Side-chain swaps in a nanobody designed against a response regulatory domain

The target was a response regulatory domain-containing protein from unclassified Elusimicrobiota, possibly just one domain of it.

Target sequence: MPAPVYILIVDDDPMILDLMTATLESAGYRVTTATDAWQEVVQAQGLKIGLVISDIQMPGVGTGVDAVKHLRSLPTISPLLPVIFMTGLSLERAREMIPKDPKIRLIGKPLNFEELRVAIRELTGIDRPL

Starting nanobody, numbered sequentially along the chain: QVQLQESGGGLVQPGGSLRLSCAASGDNFSSYNVGWYRQAPGHQRELVAVKFPGGSTYYTESVKGRFTISRDNARKMVYLQMNSLKPEDTAVYYCNAENLAAALLEGEEGLYWGQGTQVTVSS

Computed backbone of the complex, before any changes:
Amino acid sequence: MPAPVYILIVDDDPMILDLMTATLESAGYRVTTATDAWQEVVQAQGLKIGLVISDIQMPGVGTGVDAVKHLRSLPTISPLLPVIFMTGLSLERAREMIPKDPKIRLIGKPLNFEELRVAIRELTGIDRPL
Amino acid sequence: QVQLQESGGGLVQPGGSLRLSCAASGDNFSSYNVGWYRQAPGHQRELVAVKFPGGSTYYTESVKGRFTISRDNARKMVYLQMNSLKPEDTAVYYCNAENLAAALLEGEEGLYWGQGTQVTVSS
Repeated sequence: MPAPVYILIVDDDPMILDLMTATLESAGYRVTTATDAWQEVVQAQGLKIGLVISDIQMPGVGTGVDAVKHLRSLPTISPLLPVIFMTGLSLERAREMIPKDPKIRLIGKPLNFEELRVAIRELTGIDRPL
Repeated sequence: QVQLQESGGGLVQPGGSLRLSCAASGDNFSSYNVGWYRQAPGHQRELVAVKFPGGSTYYTESVKGRFTISRDNARKMVYLQMNSLKPEDTAVYYCNAENLAAALLEGEEGLYWGQGTQVTVSS
């Protein structure tokens, strides 16, 4: 049997993690979480990850952008790993931080689940209400 | 299960051309994202080009205007035409196919790679 494939959510705010996990699991996705860029990498190595939803700015060393770059370089992870970045920055400012990439989307905080639904649809082809 | 087999690599002088081919097997080929990646020794694997089912394409900046990706859904083929080759294009080139809906919703394999074909550009 093939192993389950997860959405990895990365944010240092446990309320955001809980809300997003509940919402995405209710829509039928399998979800796992991490609280910083290092845990993001460690968590991904133990599971098959098909989509990352990550805060751009997290406490500690590195950013969500740096962590995703590292993840995509791992032999067990797709270099096409789709990513949705979340940001409290202006979208203009945040877009300067991320690479041009057809598999990256950017959404603002506070989270709008309709924007998340659209980003998931664009990256994965899945159209499920959230 | 999808299987991918590349061909067309080789040794070429700078300024030359090569055409890579990738033969796919399996169902639903037309619904997959298809692409080419490359990996040089000591470097990470990088995206070269992607062609989406709707026909849109993406090229990494270093190959724009020189490389062209195409696909033939009826014959289940993906191609990469490489013109004006440079020494920095030297790498193993990999064909890729991806179906994320199958992976995320059904827990099925949705990511496939070929074994790679070597392209060497040297004077």

All structures and outcomes here came from computation, and none was measured in an experiment.

The first mutant carried A101L in the binder's CDR3, and the predicted outcome was a decline in binding. Leucine added greasy bulk, but neither this mutant nor the starting design could be placed reliably on the target, so no contact explained the drop. The starting design remained the current lead.

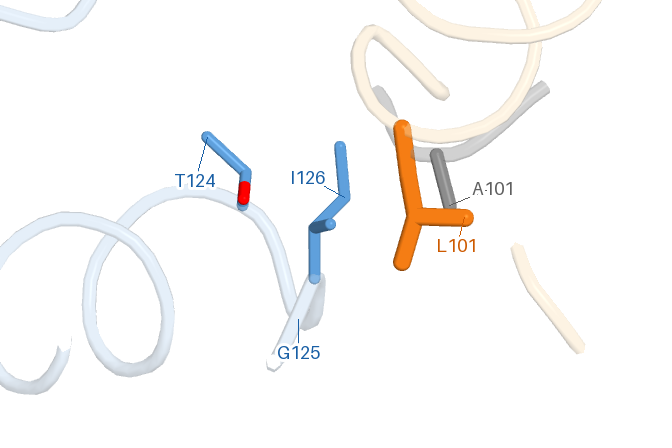
A101L near target T124, G125 and I126, with the old side chain in gray, the new one in orange and target residues in blue. The close-ups each come from a single predicted structure, whose polar contacts are dashed; the text goes by what most predictions agree on, which may be fewer bonds.

With E109Q, also in CDR3, the binder was predicted to hold the target about as strongly as before. The swap removed a negative charge while keeping the side chain's size. The binding mode stayed uncertain, and the swap was not kept.

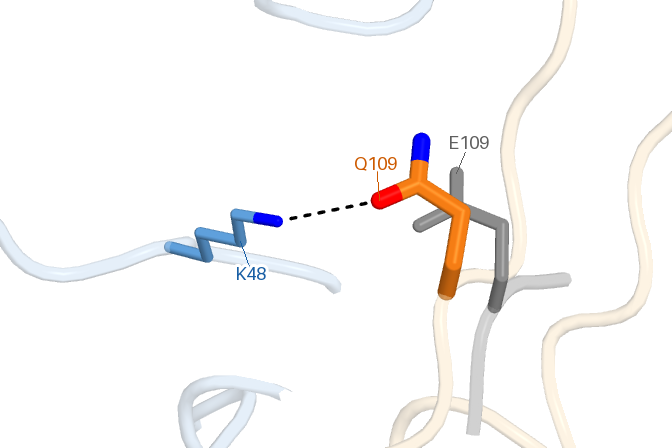
E109Q near target K48.

The CDR3 swap G107T was modelled as affinity-reducing. Threonine restricts a backbone that glycine leaves flexible, but with no dependable pose on either side of the comparison, the cause was unclear.

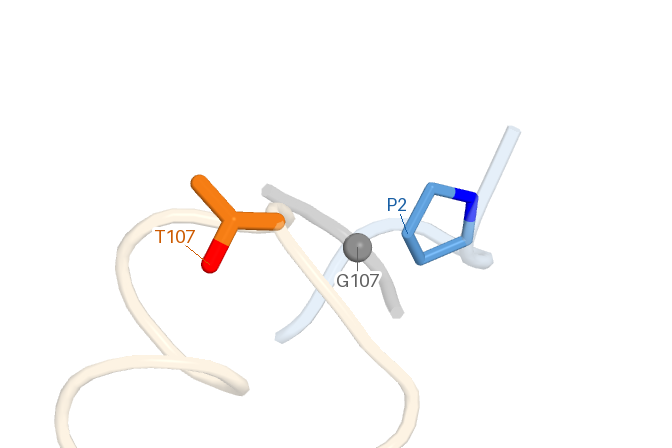
G107T near target P2, with the old binder laid onto the new pose.

As a result of F52Y in CDR2, predicted affinity decreased. The only difference was a hydroxyl on the ring, and again there was no trustworthy interface to interpret. The starting design stayed in place.

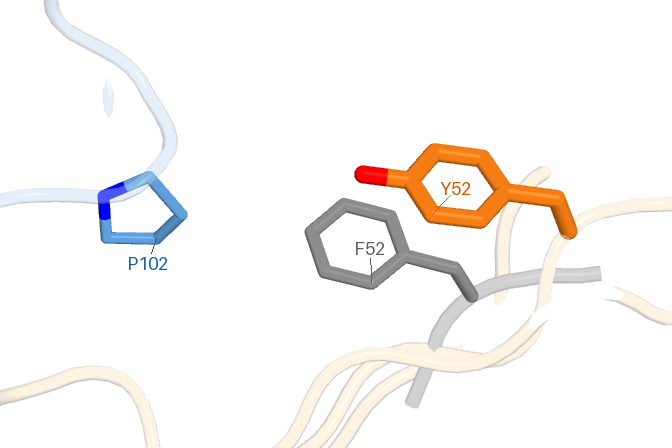
F52Y near target P102.

The next mutant carried A103Q in CDR3, and the computed outcome was an improvement. The binder now had a credible pose, in which Q103 grazed target V5. Glutamine reaches farther than alanine, but so light a touch hardly explained the gain, and an effect on the loop's shape was also possible. This became the current lead.

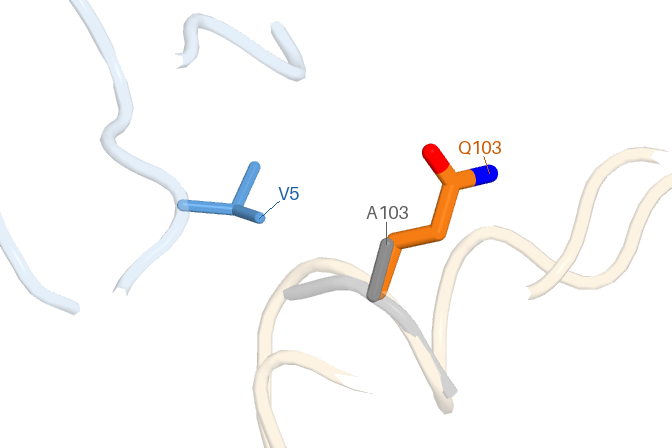
A103Q near target V5.

With Y58Q in CDR2, the binder was expected to bind less strongly than the current lead. Both the tyrosine and the glutamine rested against target P102, while binder framework residue W113 lost its contact with target L80. An aromatic face generally suits a proline ring, so glutamine may have been a poorer partner even though it still reached. Y58 was retained.

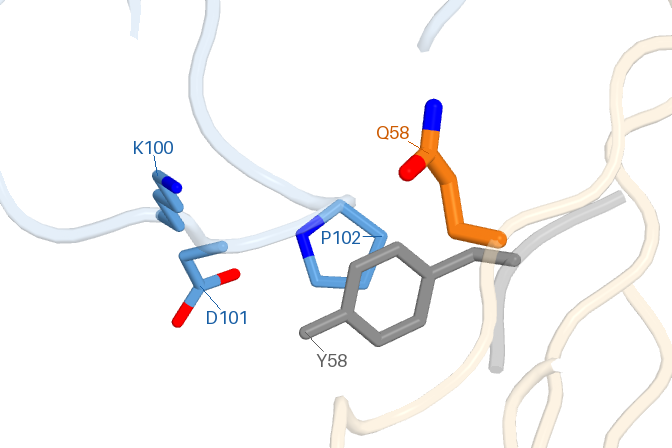
Y58Q near target K100, D101 and P102.

L104S in CDR3 was predicted to reduce affinity sharply. The leucine had nestled against target G50, L51, T124 and I126, a largely nonpolar patch where a strand, a helix and neighboring loops met. With serine, the binder no longer had a reliable pose. The likely reason was that a small polar side chain could not replace that hydrophobic anchor, and the swap was dropped.

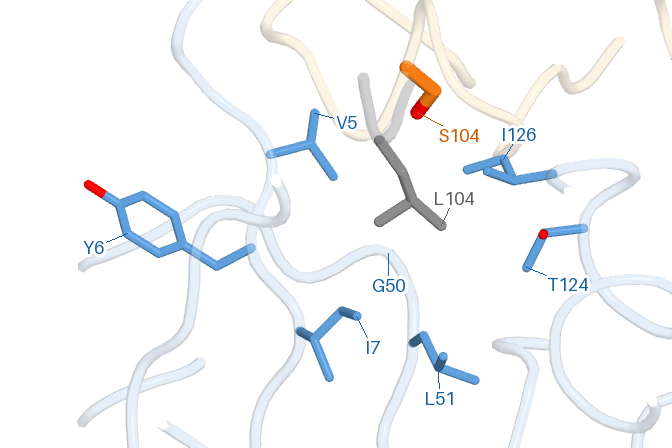
L104S amid target V5, Y6, I7, G50, L51, T124 and I126.

As a result of F52D/N96F/E98W, computed affinity fell steeply. In the current lead, binder F52 had lain against target P102, while in CDR3, N96 had brushed target L80 and E98 had formed a salt bridge with target K103. The mutant put a charge at a nonpolar contact, removed the ion pair and added two bulky rings. Its pose became uncertain, no single swap could be blamed, and none was kept.

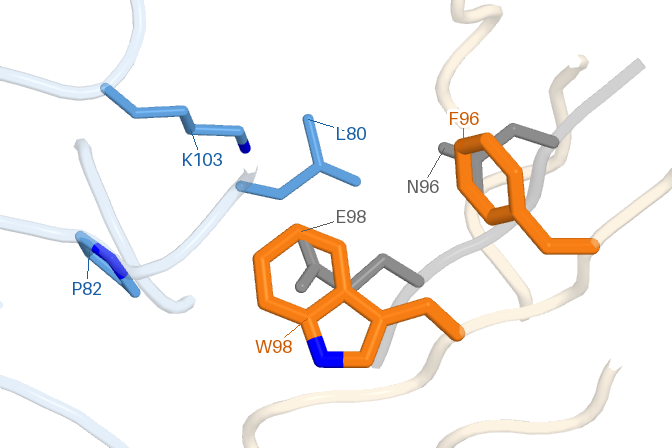
E98W and N96F near target L80, P82 and K103.

Another mutant combined E98D/L100F/E108M, all in CDR3, and the predicted outcome was a large decline. Besides the salt bridge from binder E98, the current lead had L100 fitted against target P82 and T124, and E108 just reaching target P2. The mutant could not be placed dependably and was set aside. Aspartate kept the charge with less reach, and phenylalanine may have been too large for the leucine's spot, but these effects could not be separated.

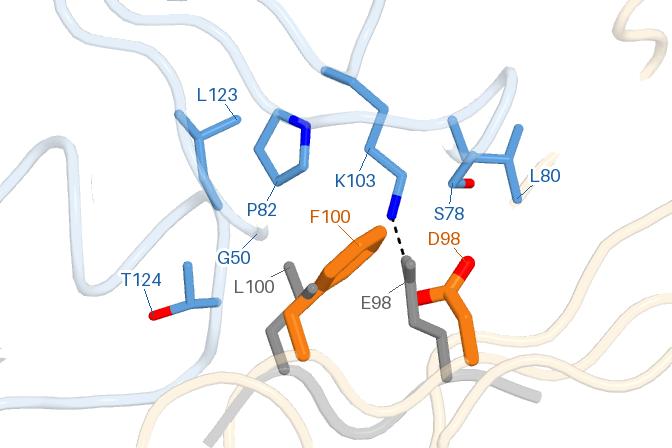
L100F and E98D near target G50, S78, L80, P82, K103, L123 and T124.

With N33I/E98F, the binder was modelled as binding much less strongly. N33 in CDR1 had lightly touched target K103 and L123, and binder E98 had paired with that same lysine. Making both positions hydrophobic plausibly left the lysine's charge without a partner. No convincing pose remained, and the current lead stood.

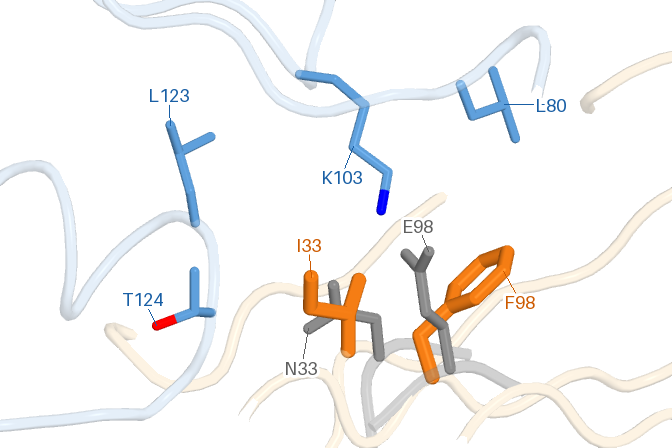
N33I and E98F near target L80, K103, L123 and T124.

The CDR3 mutant L100M/Q103V/L104E was strongly affinity-reducing in the prediction. It altered the binder's contacts with target P82, T124 and V5, and put a charge where L104 had met the patch around target I126. The pose was no longer reliable, and the swaps were discarded. Glutamate at 104 was a reasonable suspect given the serine result, although the other two swaps could have contributed.

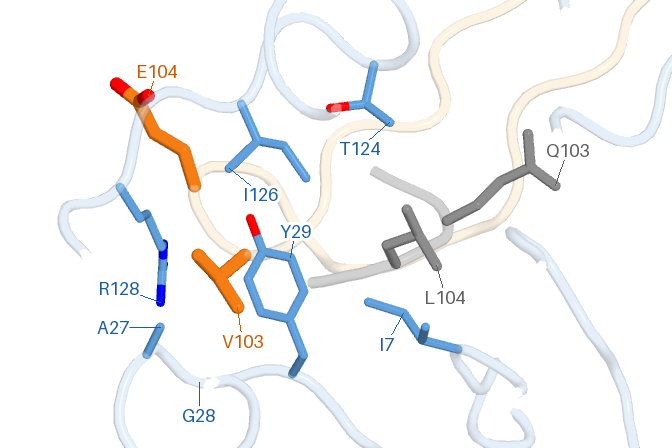
L104E and Q103V near target I7, A27, G28, Y29, T124, I126 and R128, with the mutant laid onto the earlier design's pose.

As a result of F52T/Y58K/N96Q, expected affinity dropped a long way. Binder F52 and Y58 had both leaned on target P102, and N96 had skimmed target L80. Replacing both rings with polar side chains probably stripped away much of the nonpolar surface around the proline, though no swap was isolated. This mutant also lacked a settled pose and was not carried forward.

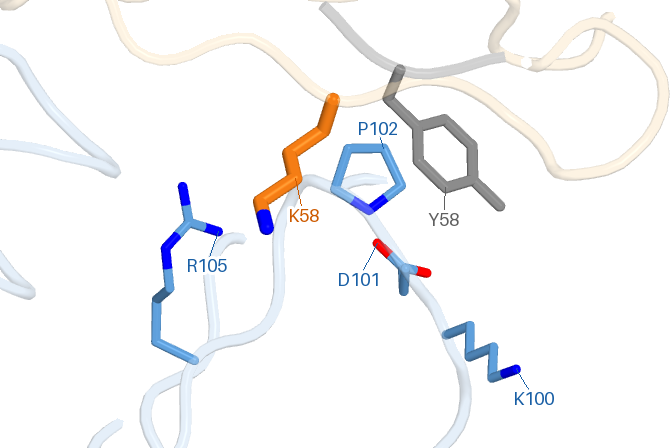
Y58K near target K100, D101, P102 and R105.

The mutant N33E/F52L came next, and the predicted outcome was an improvement. Where binder N33 had only brushed target K103 and L123, E33 formed a salt bridge with K103. Binder L52 kept the phenylalanine's contact with target P102 and also lay against K103, so position 52 apparently did not need a ring. Lysine offers both a charged tip and a nonpolar stem, which may explain why this pair suited it, though the credit could not be divided. Binder W113 lost its contact with target L80, suggesting that contact was dispensable. Both swaps entered the current lead.

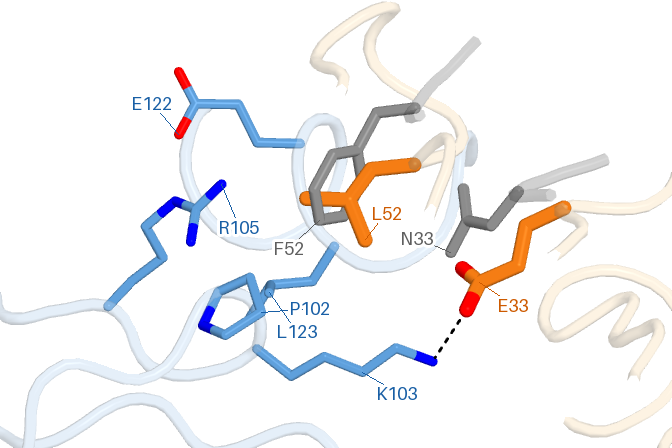
F52L and N33E near target P102, K103, R105, E122 and L123.

With L100H/A101L/G107V in CDR3, the binder was predicted to bind far less strongly. Binder L100 had sat against target P82 and T124, A101 against target I126, and G107 had lightly touched target P2, A3, V5 and R30. The mutant had no dependable pose and was dropped. Histidine made a nonpolar contact more polar, and leucine may have crowded the space beside I126, which would fit the earlier decline with A101L alone.

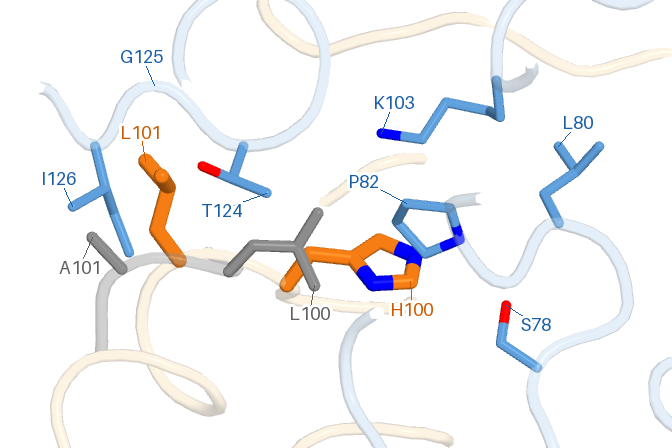
L100H and A101L near target S78, L80, P82, K103, T124, G125 and I126.

P53Q in CDR2 was modelled as affinity-enhancing. The proline had pressed against target T124 at the end of a helix, whereas the glutamine only skimmed T124 and G125. Elsewhere, binder E98 traded its salt bridge with target K103 for a hydrogen bond to target S78, and binder V50 lost contact with target P102. The local contacts did not explain the gain, but removing proline's backbone constraint may have let the interface resettle. The swap joined the current lead.

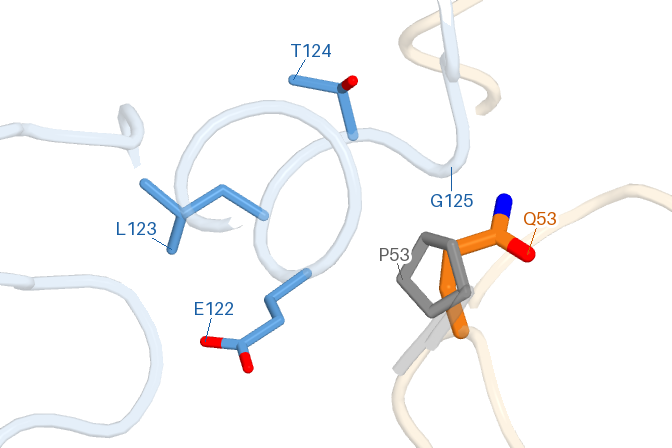
P53Q near target E122, L123, T124 and G125.

As a result of A102R/G107D/E108L in CDR3, predicted affinity increased. Binder G107 had only grazed target P2, A3 and V5, while D107 formed a salt bridge with R30 on a target strand. Binder position 102 had no steady contact before or after, and position 108 just brushed target P2 either way. Binder L104 gained target V5 and lost T124, and binder E109 settled against target P2. The new ion pair was the most visible explanation, but it was never tested alone. All three swaps were kept.

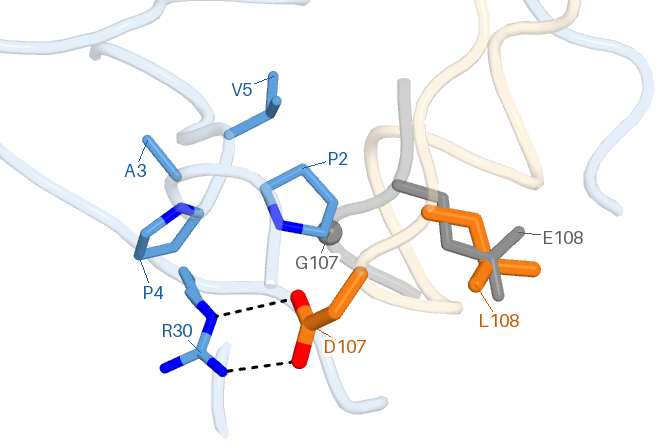
G107D and E108L near target P2, A3, P4, V5 and R30.

That mutant was the best design overall, carrying N33E/F52L/P53Q/A102R/A103Q/G107D/E108L. It was predicted to bind far better than the start, with a confidently modelled interface.

Final sequence: QVQLQESGGGLVQPGGSLRLSCAASGDNFSSYEVGWYRQAPGHQRELVAVKLQGGSTYYTESVKGRFTISRDNARKMVYLQMNSLKPEDTAVYYCNAENLARQLLEDLEGLYWGQGTQVTVSS

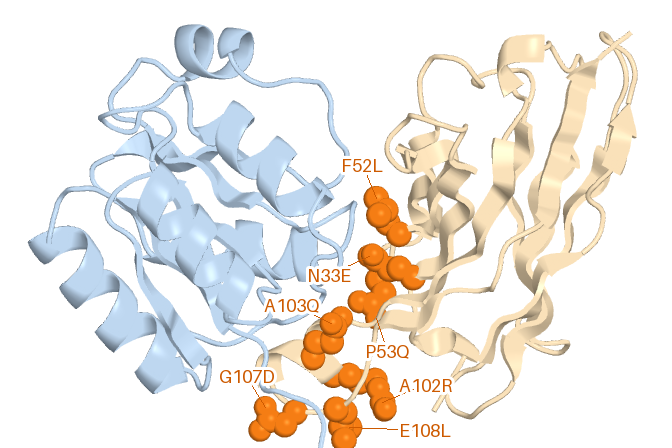
The whole final complex, with the target in pale blue, the binder in pale orange and side chains that differ from the start as orange spheres.

For this target, the predictions favored a hydrophobic CDR3 with well-placed acidic residues around it. The clearest single-swap evidence was for binder L104, which ended up against target V5, G50 and I126. Around it, binder L100 covered target P82 and T124, A101 met I126, and L105 lay against Y29, I126 and R128. Glutamine was favored over alanine at binder 103 and over proline at 53.

The target's P102 was best served by binder L52 and Y58. Its S78 to L80 stretch was covered by binder Y37, L47, V50, L111 and W113, though these were never varied. The favored polar pairings were binder E33 with target K103, D107 with R30, and E98 with S78.

The predictions argued against a small polar residue at binder 104, leucine at 101, tyrosine at 52, threonine at 107 and losing the ring at 58. Replacing E98, L100 or N96, or putting polar residues at 52, also fared badly, but only in combined mutants, so those warnings were less certain.